A nanobody against a gamma-butyrobetaine hydroxylase-like domain

The starting design is a 113-residue nanobody directed at a gamma-butyrobetaine hydroxylase-like N-terminal domain-containing protein from Anatilimnocola. All structures and outcomes described here are computed predictions, and real binding may differ. Residues are numbered sequentially along each chain, without an antibody numbering scheme.

Target sequence: MSADFATIPPQSVRRDHSAGVLHIAWHDGLAAAVKYPLVRVACSCARCVDEVTGKRLIDITDIDPLVIAQELQGVGSYAIRIQWSDGHNTGLYTWPQLRALSESSVA

Starting design: DVQLVESGGGLVQPGGSLRLSCAASESIFGIPVLAWYRQGPGEQRELVAVINSYIPPQYADSVKGRFTISRDNAKNMVYLLMSNLRPEDTAVYYCNRRSRGPWGQGTQVTVSS

Here is the predicted structure of the unmutated complex.
């Protein structure tokens, strides 16, 4: 049986402000560098996703292309919270969401 | 295990268009990431396009603006619409759940005059 890596925290999550990416490494060897605007547009909080319809309320053109992740905080054993330079801090990024972001990195 | 079967390849002229299909043996509703890859003669397999539940589709720079990935959950299909094809797009194209299953046989796309 394959391990379900989407329910286990990543091995590491590191900010890289010079490259403008979030480095995410997983225990199965997957490693990705995800650009900050892509992480930011993926926010699933009530300001970013309509709770009734599930439609995203923002798109990539709404995001400052120079946005950076100012702080990362662990939330329980299931997510992180990110403080963004645009003032946004209301969203949690669950392990399944971070995994899907990592799997979508083209480079 | 979800089986993914590619089809729709063929011989096309430069500048032409082609739509590839990827049929899944089971529902793809709960699969958040699906992707197209390609492998040219003597080359390593490369990621071409990714469709994701959380962010806009992502594309390799070499195909951006020419290729469009889409999915139809009701039909259990993933598509790759290829436009303005060039000889360097010649490859076997594969559909896969990134790092999660065996590769299919792929579908050959050949772009030549």
């Amino acid at each position: 049986m394959s391990a379900d890596f989407a329910t286990i925290p990543p091995q590491s999550v590191r900010r890289d402000h010079s490259a403008g990416v979030l480095h995410i490494a997983w225990h199965d060897g997957l490693a990705a560098a995800v650009k900050y605007p892509l992480v930011r547009v993926a926010c699933s909080c009530a300001r970013c996703v309509d709770e009734v319809t599930g439609k995203r309320l923002i798109d990539i053109t709404d995001i400052d292309p120079l946005v950076i992740a100012q702080e990362l905080q662990g939330v329980g054993s299931y997510a992180i919270r990110i403080q963004w330079s645009d003032g946004h801090n209301t969203g949690l990024y669950t392990w399944p969401q971070l995994r899907a972001l990592s799997e979508s990195s083209v480079a | 295990d979800v089986q993914l079967v590619e089809s729709g390849g063929g011989l096309v002229q430069p500048g032409g268009s082609l739509r590839l299909s990827c049929a899944a043996s089971e529902s793809i509703f709960g699969i958040p990431v699906l992707a197209w890859y390609r492998q040219g003669p003597g080359e390593q397999r490369e990621l071409v396009a990714v469709i994701n539940s959380y962010i806009p589709p992502q594309y390799a720079d070499s195909v951006k603006g020419r290729f469009t990935i889409s999915r139809d959950n009701a039909k259990n299909m993933v598509y790759l619409l290829m436009s303005n094809l060039r000889p360097e797009d010649t490859a076997v194209y594969y559909c896969n759940r990134r790092s999660r299953g065996p590769w299919g046989q792929g579908t050959q796309v050949t772009v030549s005059s």

The binder sits against the target's C-terminal helix. From CDR1, V33 rests on target A100 and E103. In CDR2, V50 meets target S104, while N52 hydrogen-bonds to that serine and to the backbone of target A100. Binder Y54 covers target Q97 and A100, I55 lies against target A42 and L101, and Q58 touches target L38. From CDR3, R98 hydrogen-bonds to the backbone of target E103 and S105, and R100 forms a salt bridge with target E103. Framework residue L47 leans on target V106.

Candidate 1. Should R100Y be made, recognition of the target is predicted to continue essentially unaltered. The salt bridge to target E103 disappears, and the tyrosine lies against target S2 instead. Either the charge pair contributes little or the new contact compensates. The starting design remains the running best.

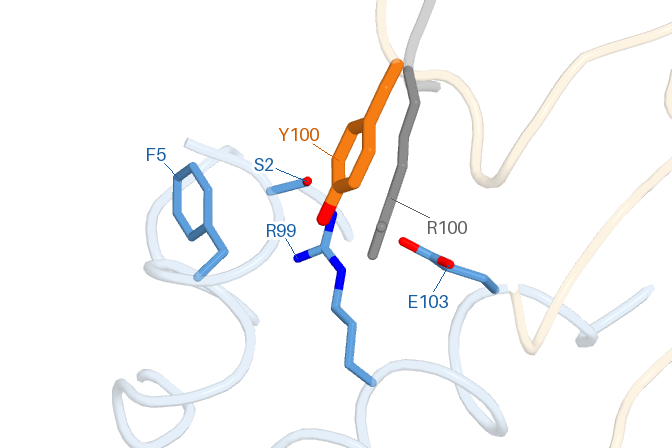
R100Y, with the old side chain in gray, the new one in orange, and target S2, F5, R99 and E103 in blue. These views use one predicted model apiece and draw its polar contacts as dashes; the text goes by what most predictions agree on, which may be fewer bonds.

Candidate 2. With Y54P, binding is expected to decrease sharply relative to the running best. The variant has no reliable placement on the target. Proline removes the ring that covers target Q97 and A100 and also constrains the backbone, and either effect could be costly.

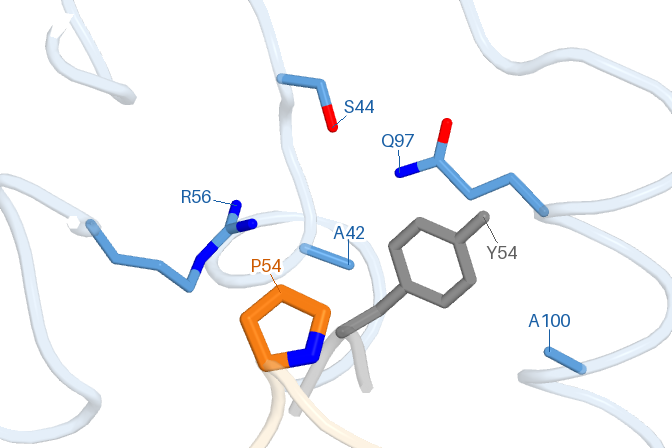
Y54P laid onto the earlier pose, near target A42, R56, Q97 and A100.

Candidate 3. In silico, the affinity of N52V+R98H falls far below that of the running best, and its position is uncertain. Valine cannot reproduce asparagine's side-chain hydrogen bonding at target A100 and S104, and histidine probably lacks arginine's reach to the target backbone. The loss cannot be assigned to either substitution alone.

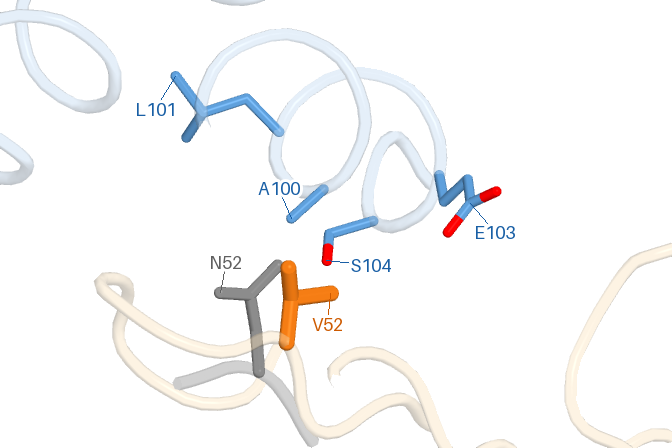
N52V laid onto the earlier pose, beside target A100, L101, E103 and S104.

Candidate 4. The S99Y variant looks, as modelled, like a better binder than the running best. Serine has no steady partner, whereas tyrosine reaches target L30 and E103, plausibly covering the leucine and the nonpolar stem of the glutamate. Binder P32 now meets target A100, and I55 replaces Q58 against target L38. S99Y is carried forward.

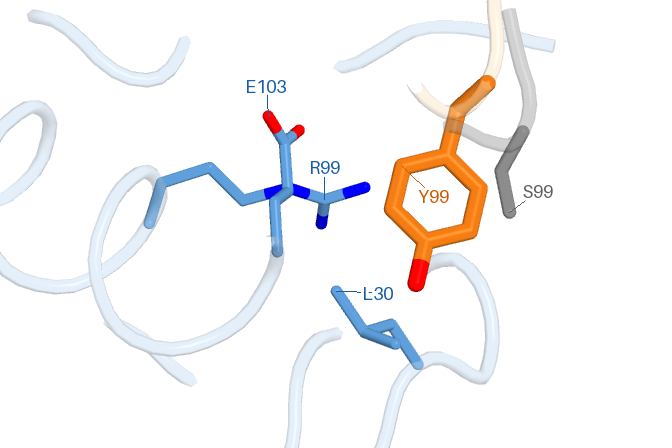
S99Y with target L30, R99 and E103.

Candidate 5. Should R98K be made, predicted recognition deteriorates. Lysine keeps the hydrogen bonds to the backbone of target E103 and S105 and still rests on the glutamate, although binder I55 loses target L38. The local contacts do not explain the decline, but arginine's broad guanidinium group may suit the end of the helix better.

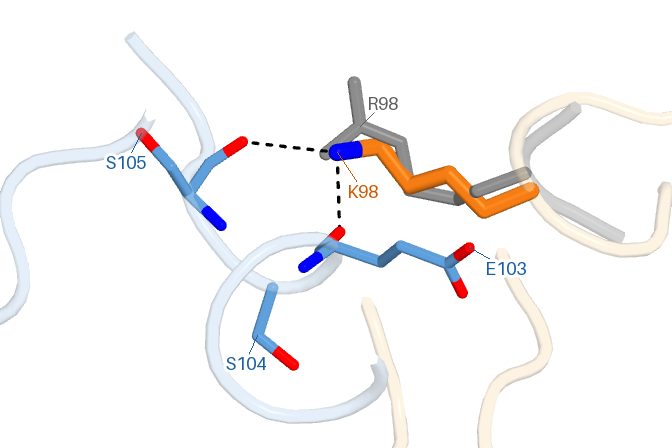
R98K with target E103, S104 and S105.

Candidate 6. Once Y54D+Q58Y is introduced, binding is expected to drop steeply, and no dependable arrangement emerges. In the running best, Y54 covers target A42, Q97 and A100 and hydrogen-bonds through its backbone to target R56, while Q58 only grazes the target. A small, charged aspartate seems a poor substitute for the ring, but the added bulk at binder position 58 may also matter.

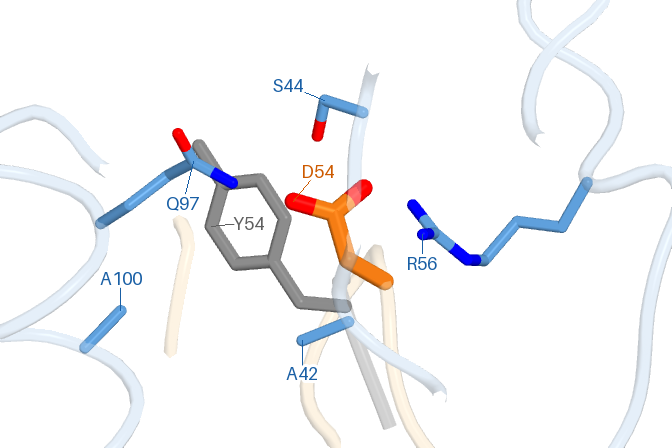
Y54D laid onto the earlier pose, near target A42, R56, Q97 and A100.

Candidate 7. The computed affinity of I55G declines greatly relative to the running best. Isoleucine occupies a hydrophobic patch formed by target L38, V41, A42 and L101. Glycine offers no side chain to bury there and loosens the loop, which probably explains why the variant cannot be placed with confidence.

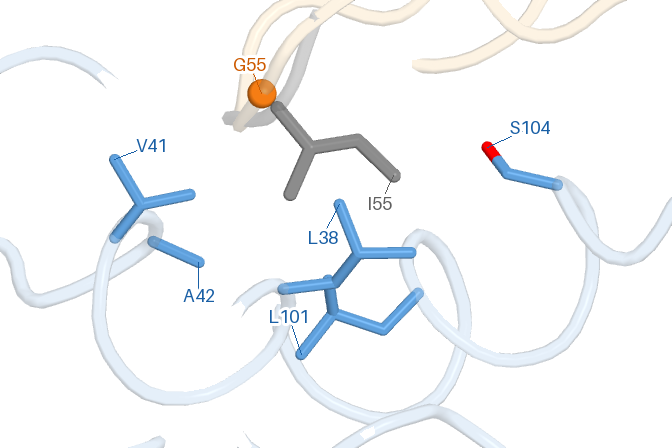
I55G laid onto the earlier pose, among target L38, V41, A42 and L101.

Candidate 8. The Y54L variant looks like a worse binder than the running best in the prediction, and its pose is unresolved. Leucine is hydrophobic, but its shorter, branched side chain may not span target A42, Q97 and A100 as tyrosine does.

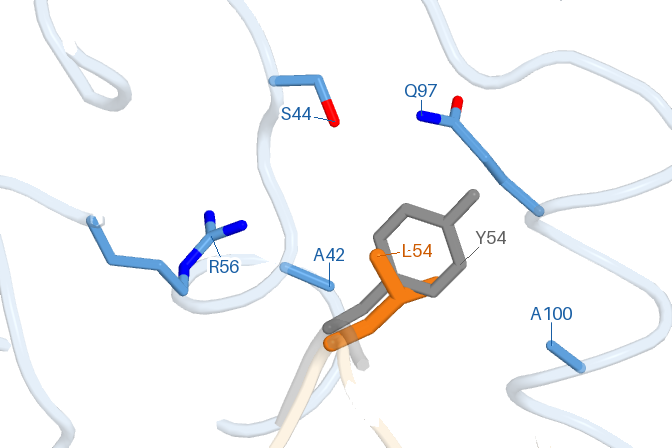
Y54L with target A42, R56, Q97 and A100.

Candidate 9. Should R100Y be made with S99Y already present, recognition is expected to stay about the same. This time the tyrosine lies against target E103 and hydrogen-bonds to it, apparently an even exchange for the salt bridge. The running best keeps R100.

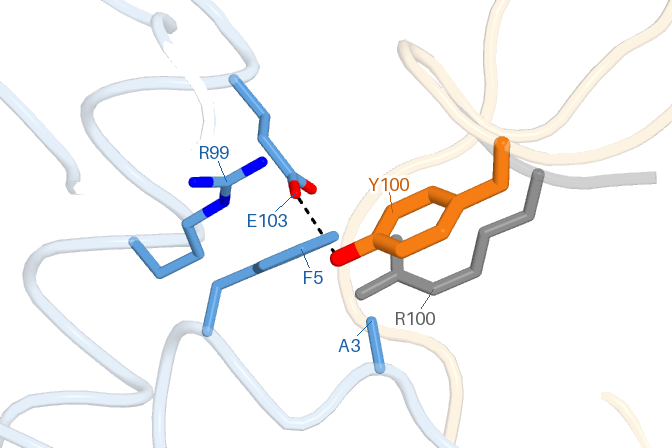
R100Y with target A3, F5, R99 and E103.

Candidate 10. With Y59M, predicted binding stays level with the running best. Both side chains merely brush target V106, so there is little interaction to gain or lose. The substitution is not kept.

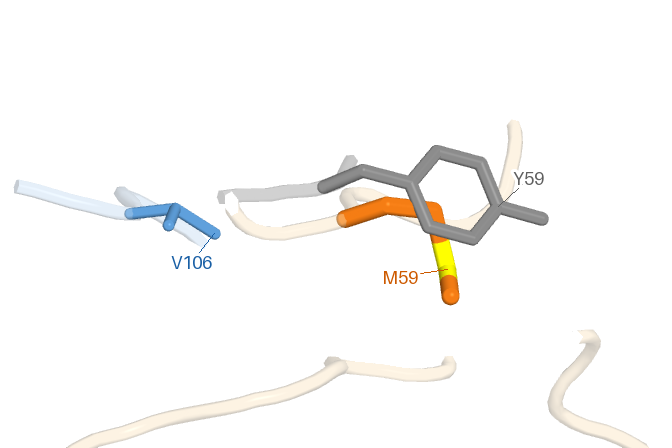
Y59M with target V106.

Candidate 11. In silico, the affinity of V50Q+Q58M improves over the running best. Q50 preserves valine's contact with target S104 and adds a hydrogen bond to its backbone, a natural role for an amide near the end of a helix. M58 has no steady contact, where glutamine had only glancing ones. The binder also shifts: P32 gains target E103, V33 gains target S104, and Y54 exchanges target A42 for P96, while L47 leaves target V106 and N52 no longer presses against target S104. The new hydrogen bond is a plausible contributor, but neither substitution is tested alone. Both are carried forward.

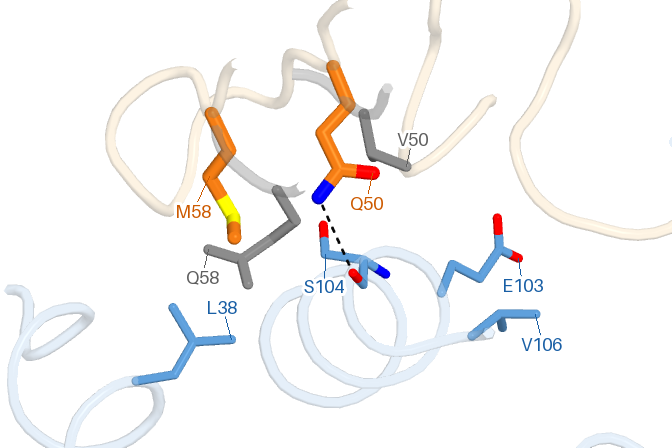
V50Q+Q58M with target L38, E103, S104 and V106.

Candidate 12. As modelled, R98I looks like a worse binder than the running best. Arginine now hydrogen-bonds to the backbone of target V106, whereas isoleucine offers only packing, against target E103 and A107. Elsewhere, binder Y99 loses target E103 but bonds to the backbone of target D28, L47 reaches target A107, and Q50 adds a bond to target S104. These gains apparently fail to make up for the arginine.

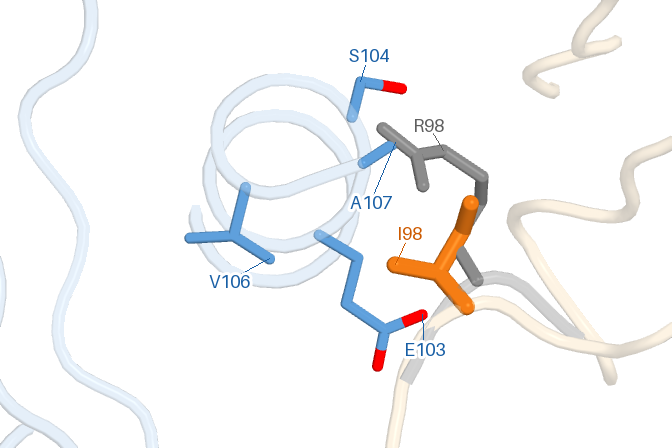
R98I with target E103, S104, V106 and A107.

Candidate 13. Should P56G be made, recognition is predicted to improve. Proline's contact with target R56 is lost, and glycine makes no steady contact of its own. However, binder Q50 gains a hydrogen bond to target S104 and R98 gains one to that serine's backbone, while I55 parts from target L101. The benefit seems indirect, perhaps because a more flexible loop lets these polar groups settle on the helix. P56G joins the running best.

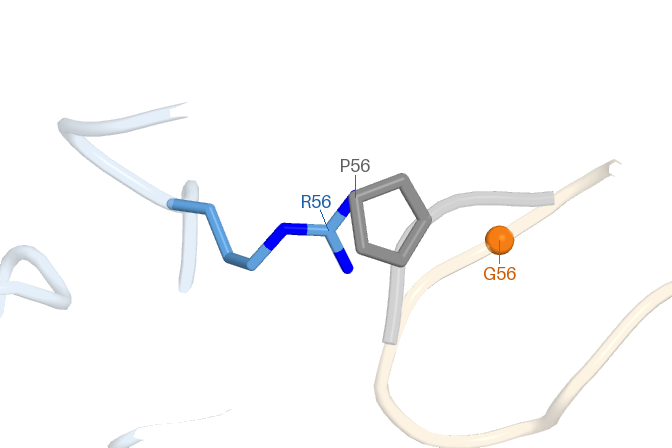
P56G with target R56.

Candidate 14. Once Y99N is introduced, binding is expected to decrease greatly, with no trustworthy pose. In the running best, Y99 rests on target L30 and E103 and hydrogen-bonds to the leucine's backbone. Asparagine can form hydrogen bonds too, but it is probably too short to make this one and lacks the ring's broad surface.

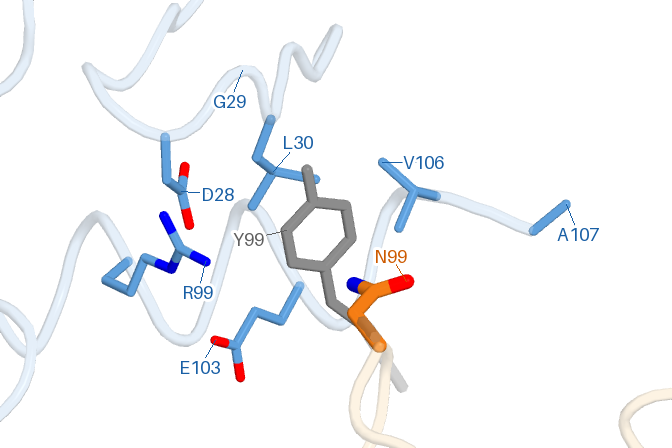
Y99N with target D28, G29, L30 and E103.

Candidate 15. The computed affinity of M58K falls far below that of the running best, and the binder's placement becomes uncertain. Methionine only skims target L38 and S104, so lost contacts do not account for the size of the effect. One possibility is the cost of bringing a charge close to the target's hydrophobic patch.

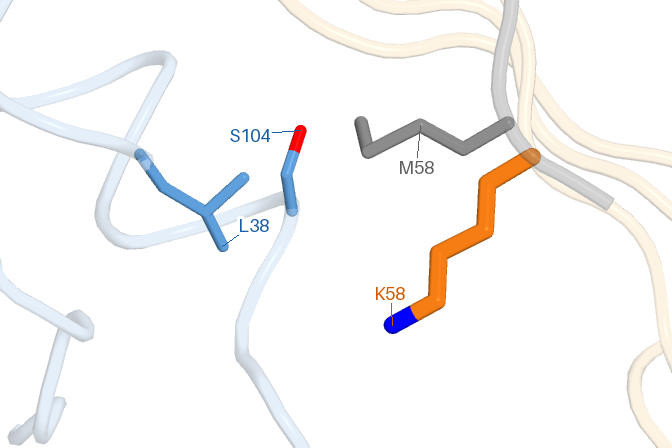
M58K with target L38 and S104.

Candidate 16. The Y99K variant looks like a far worse binder than the running best in the prediction. Lysine could in principle pair with target E103, yet no convincing complex results. A flexible, charged chain seems unable to replace tyrosine's packing and hydrogen bonding at target L30.

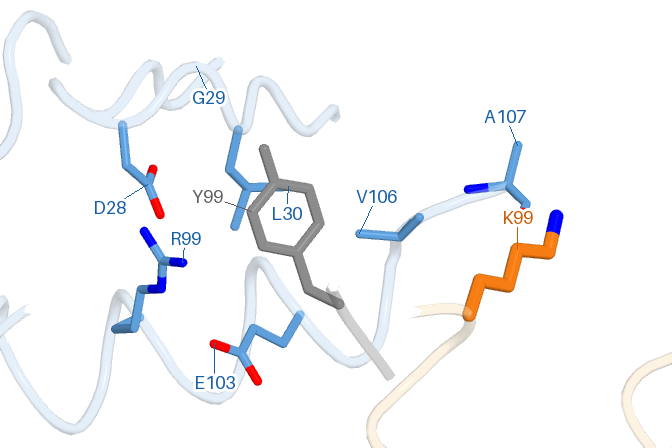
Y99K laid onto the earlier pose, near target D28, L30, R99 and E103.

Candidate 17. Should Y54F be made, predicted recognition deteriorates severely, leaving no well-defined pose. Tyrosine covers target P96, Q97 and A100 and bonds to target R56 through its backbone, all of which phenylalanine could in principle retain. The hydroxyl appears to matter, but the contacts do not show why, or why leucine was less damaging in an earlier background.

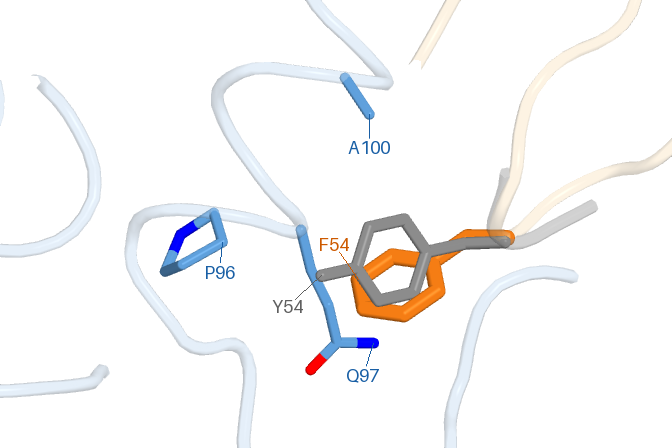
Y54F laid onto the earlier pose, beside target P96, Q97 and A100.

Candidate 18. With Y54R, binding is expected to decrease sharply, and the variant cannot be reliably positioned. Arginine may fit poorly over target P96, Q97 and A100, and it would bring a like charge near target R56. Since neutral replacements also fare badly, loss of tyrosine's particular fit is the simpler inference.

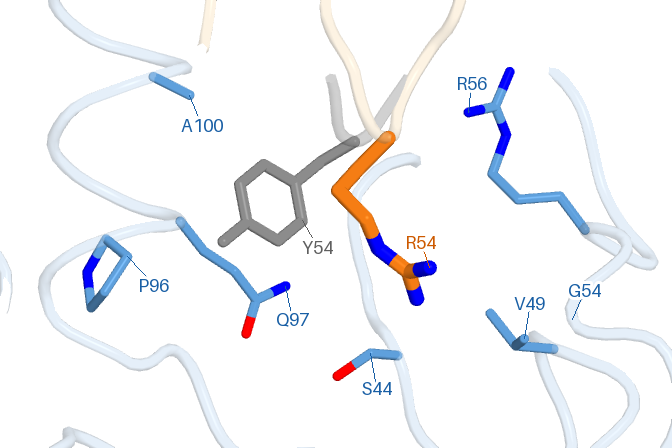
Y54R laid onto the earlier pose, near target R56, P96, Q97 and A100.

Candidate 19. In silico, the affinity of N52L+Y99V declines steeply, and no clear binding mode remains. Leucine lacks the amide that suits target A100 and S104, while valine lacks the ring and hydroxyl for target L30 and E103. Other substitutions for binder Y99 suggest that the valine could suffice, but the two effects are not separated.

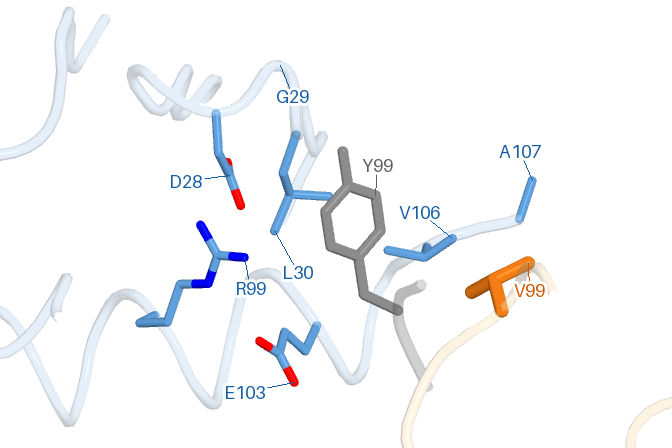
Y99V laid onto the earlier pose, near target D28, L30, R99 and E103.

The best design overall is candidate 13, which carries V50Q+P56G+Q58M+S99Y. It is predicted to bind far better than the starting design, and its modelled interface is moderately confident.

Final design: DVQLVESGGGLVQPGGSLRLSCAASESIFGIPVLAWYRQGPGEQRELVAQINSYIGPMYADSVKGRFTISRDNAKNMVYLLMSNLRPEDTAVYYCNRRYRGPWGQGTQVTVSS

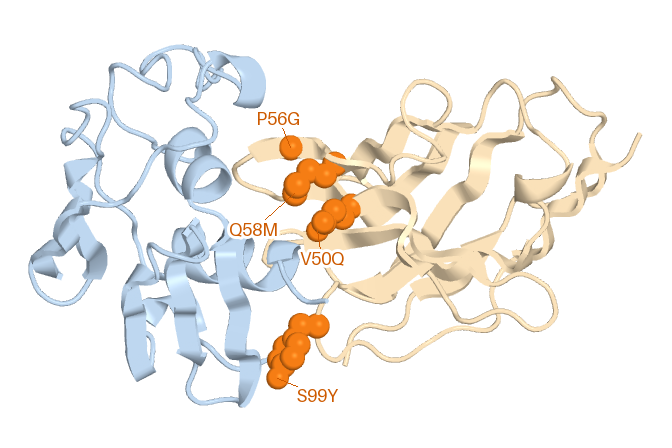
The whole final complex, with the target in pale blue, the binder in pale orange and the side chains that differ from the start as orange spheres.

The predictions favor a binder that hydrogen-bonds along the end of the target's C-terminal helix and covers the nonpolar surfaces beside it. The polar work falls to amides at binder positions 50 and 52, which together engage target S104 and the backbone of target A100, and to arginine at 98, which reaches the backbone of target S104 and V106. For packing, the predictions favor tyrosine at 54 over target P96, Q97 and A100, a hydrophobic side chain such as isoleucine at 55 against target L38 and A42, and tyrosine at 99 against target L30 and E103. Binder P32 and V33 also line the helix, though neither is varied.

Away from these anchors, glycine is preferred to proline at binder position 56, while methionine at 59 and tyrosine at 100 make little difference where tried. The changes to avoid, on these predictions, are replacing Y54 or R98 even conservatively, exchanging Y99 for a small or charged residue, removing the side chain of I55, and placing lysine at binder position 58.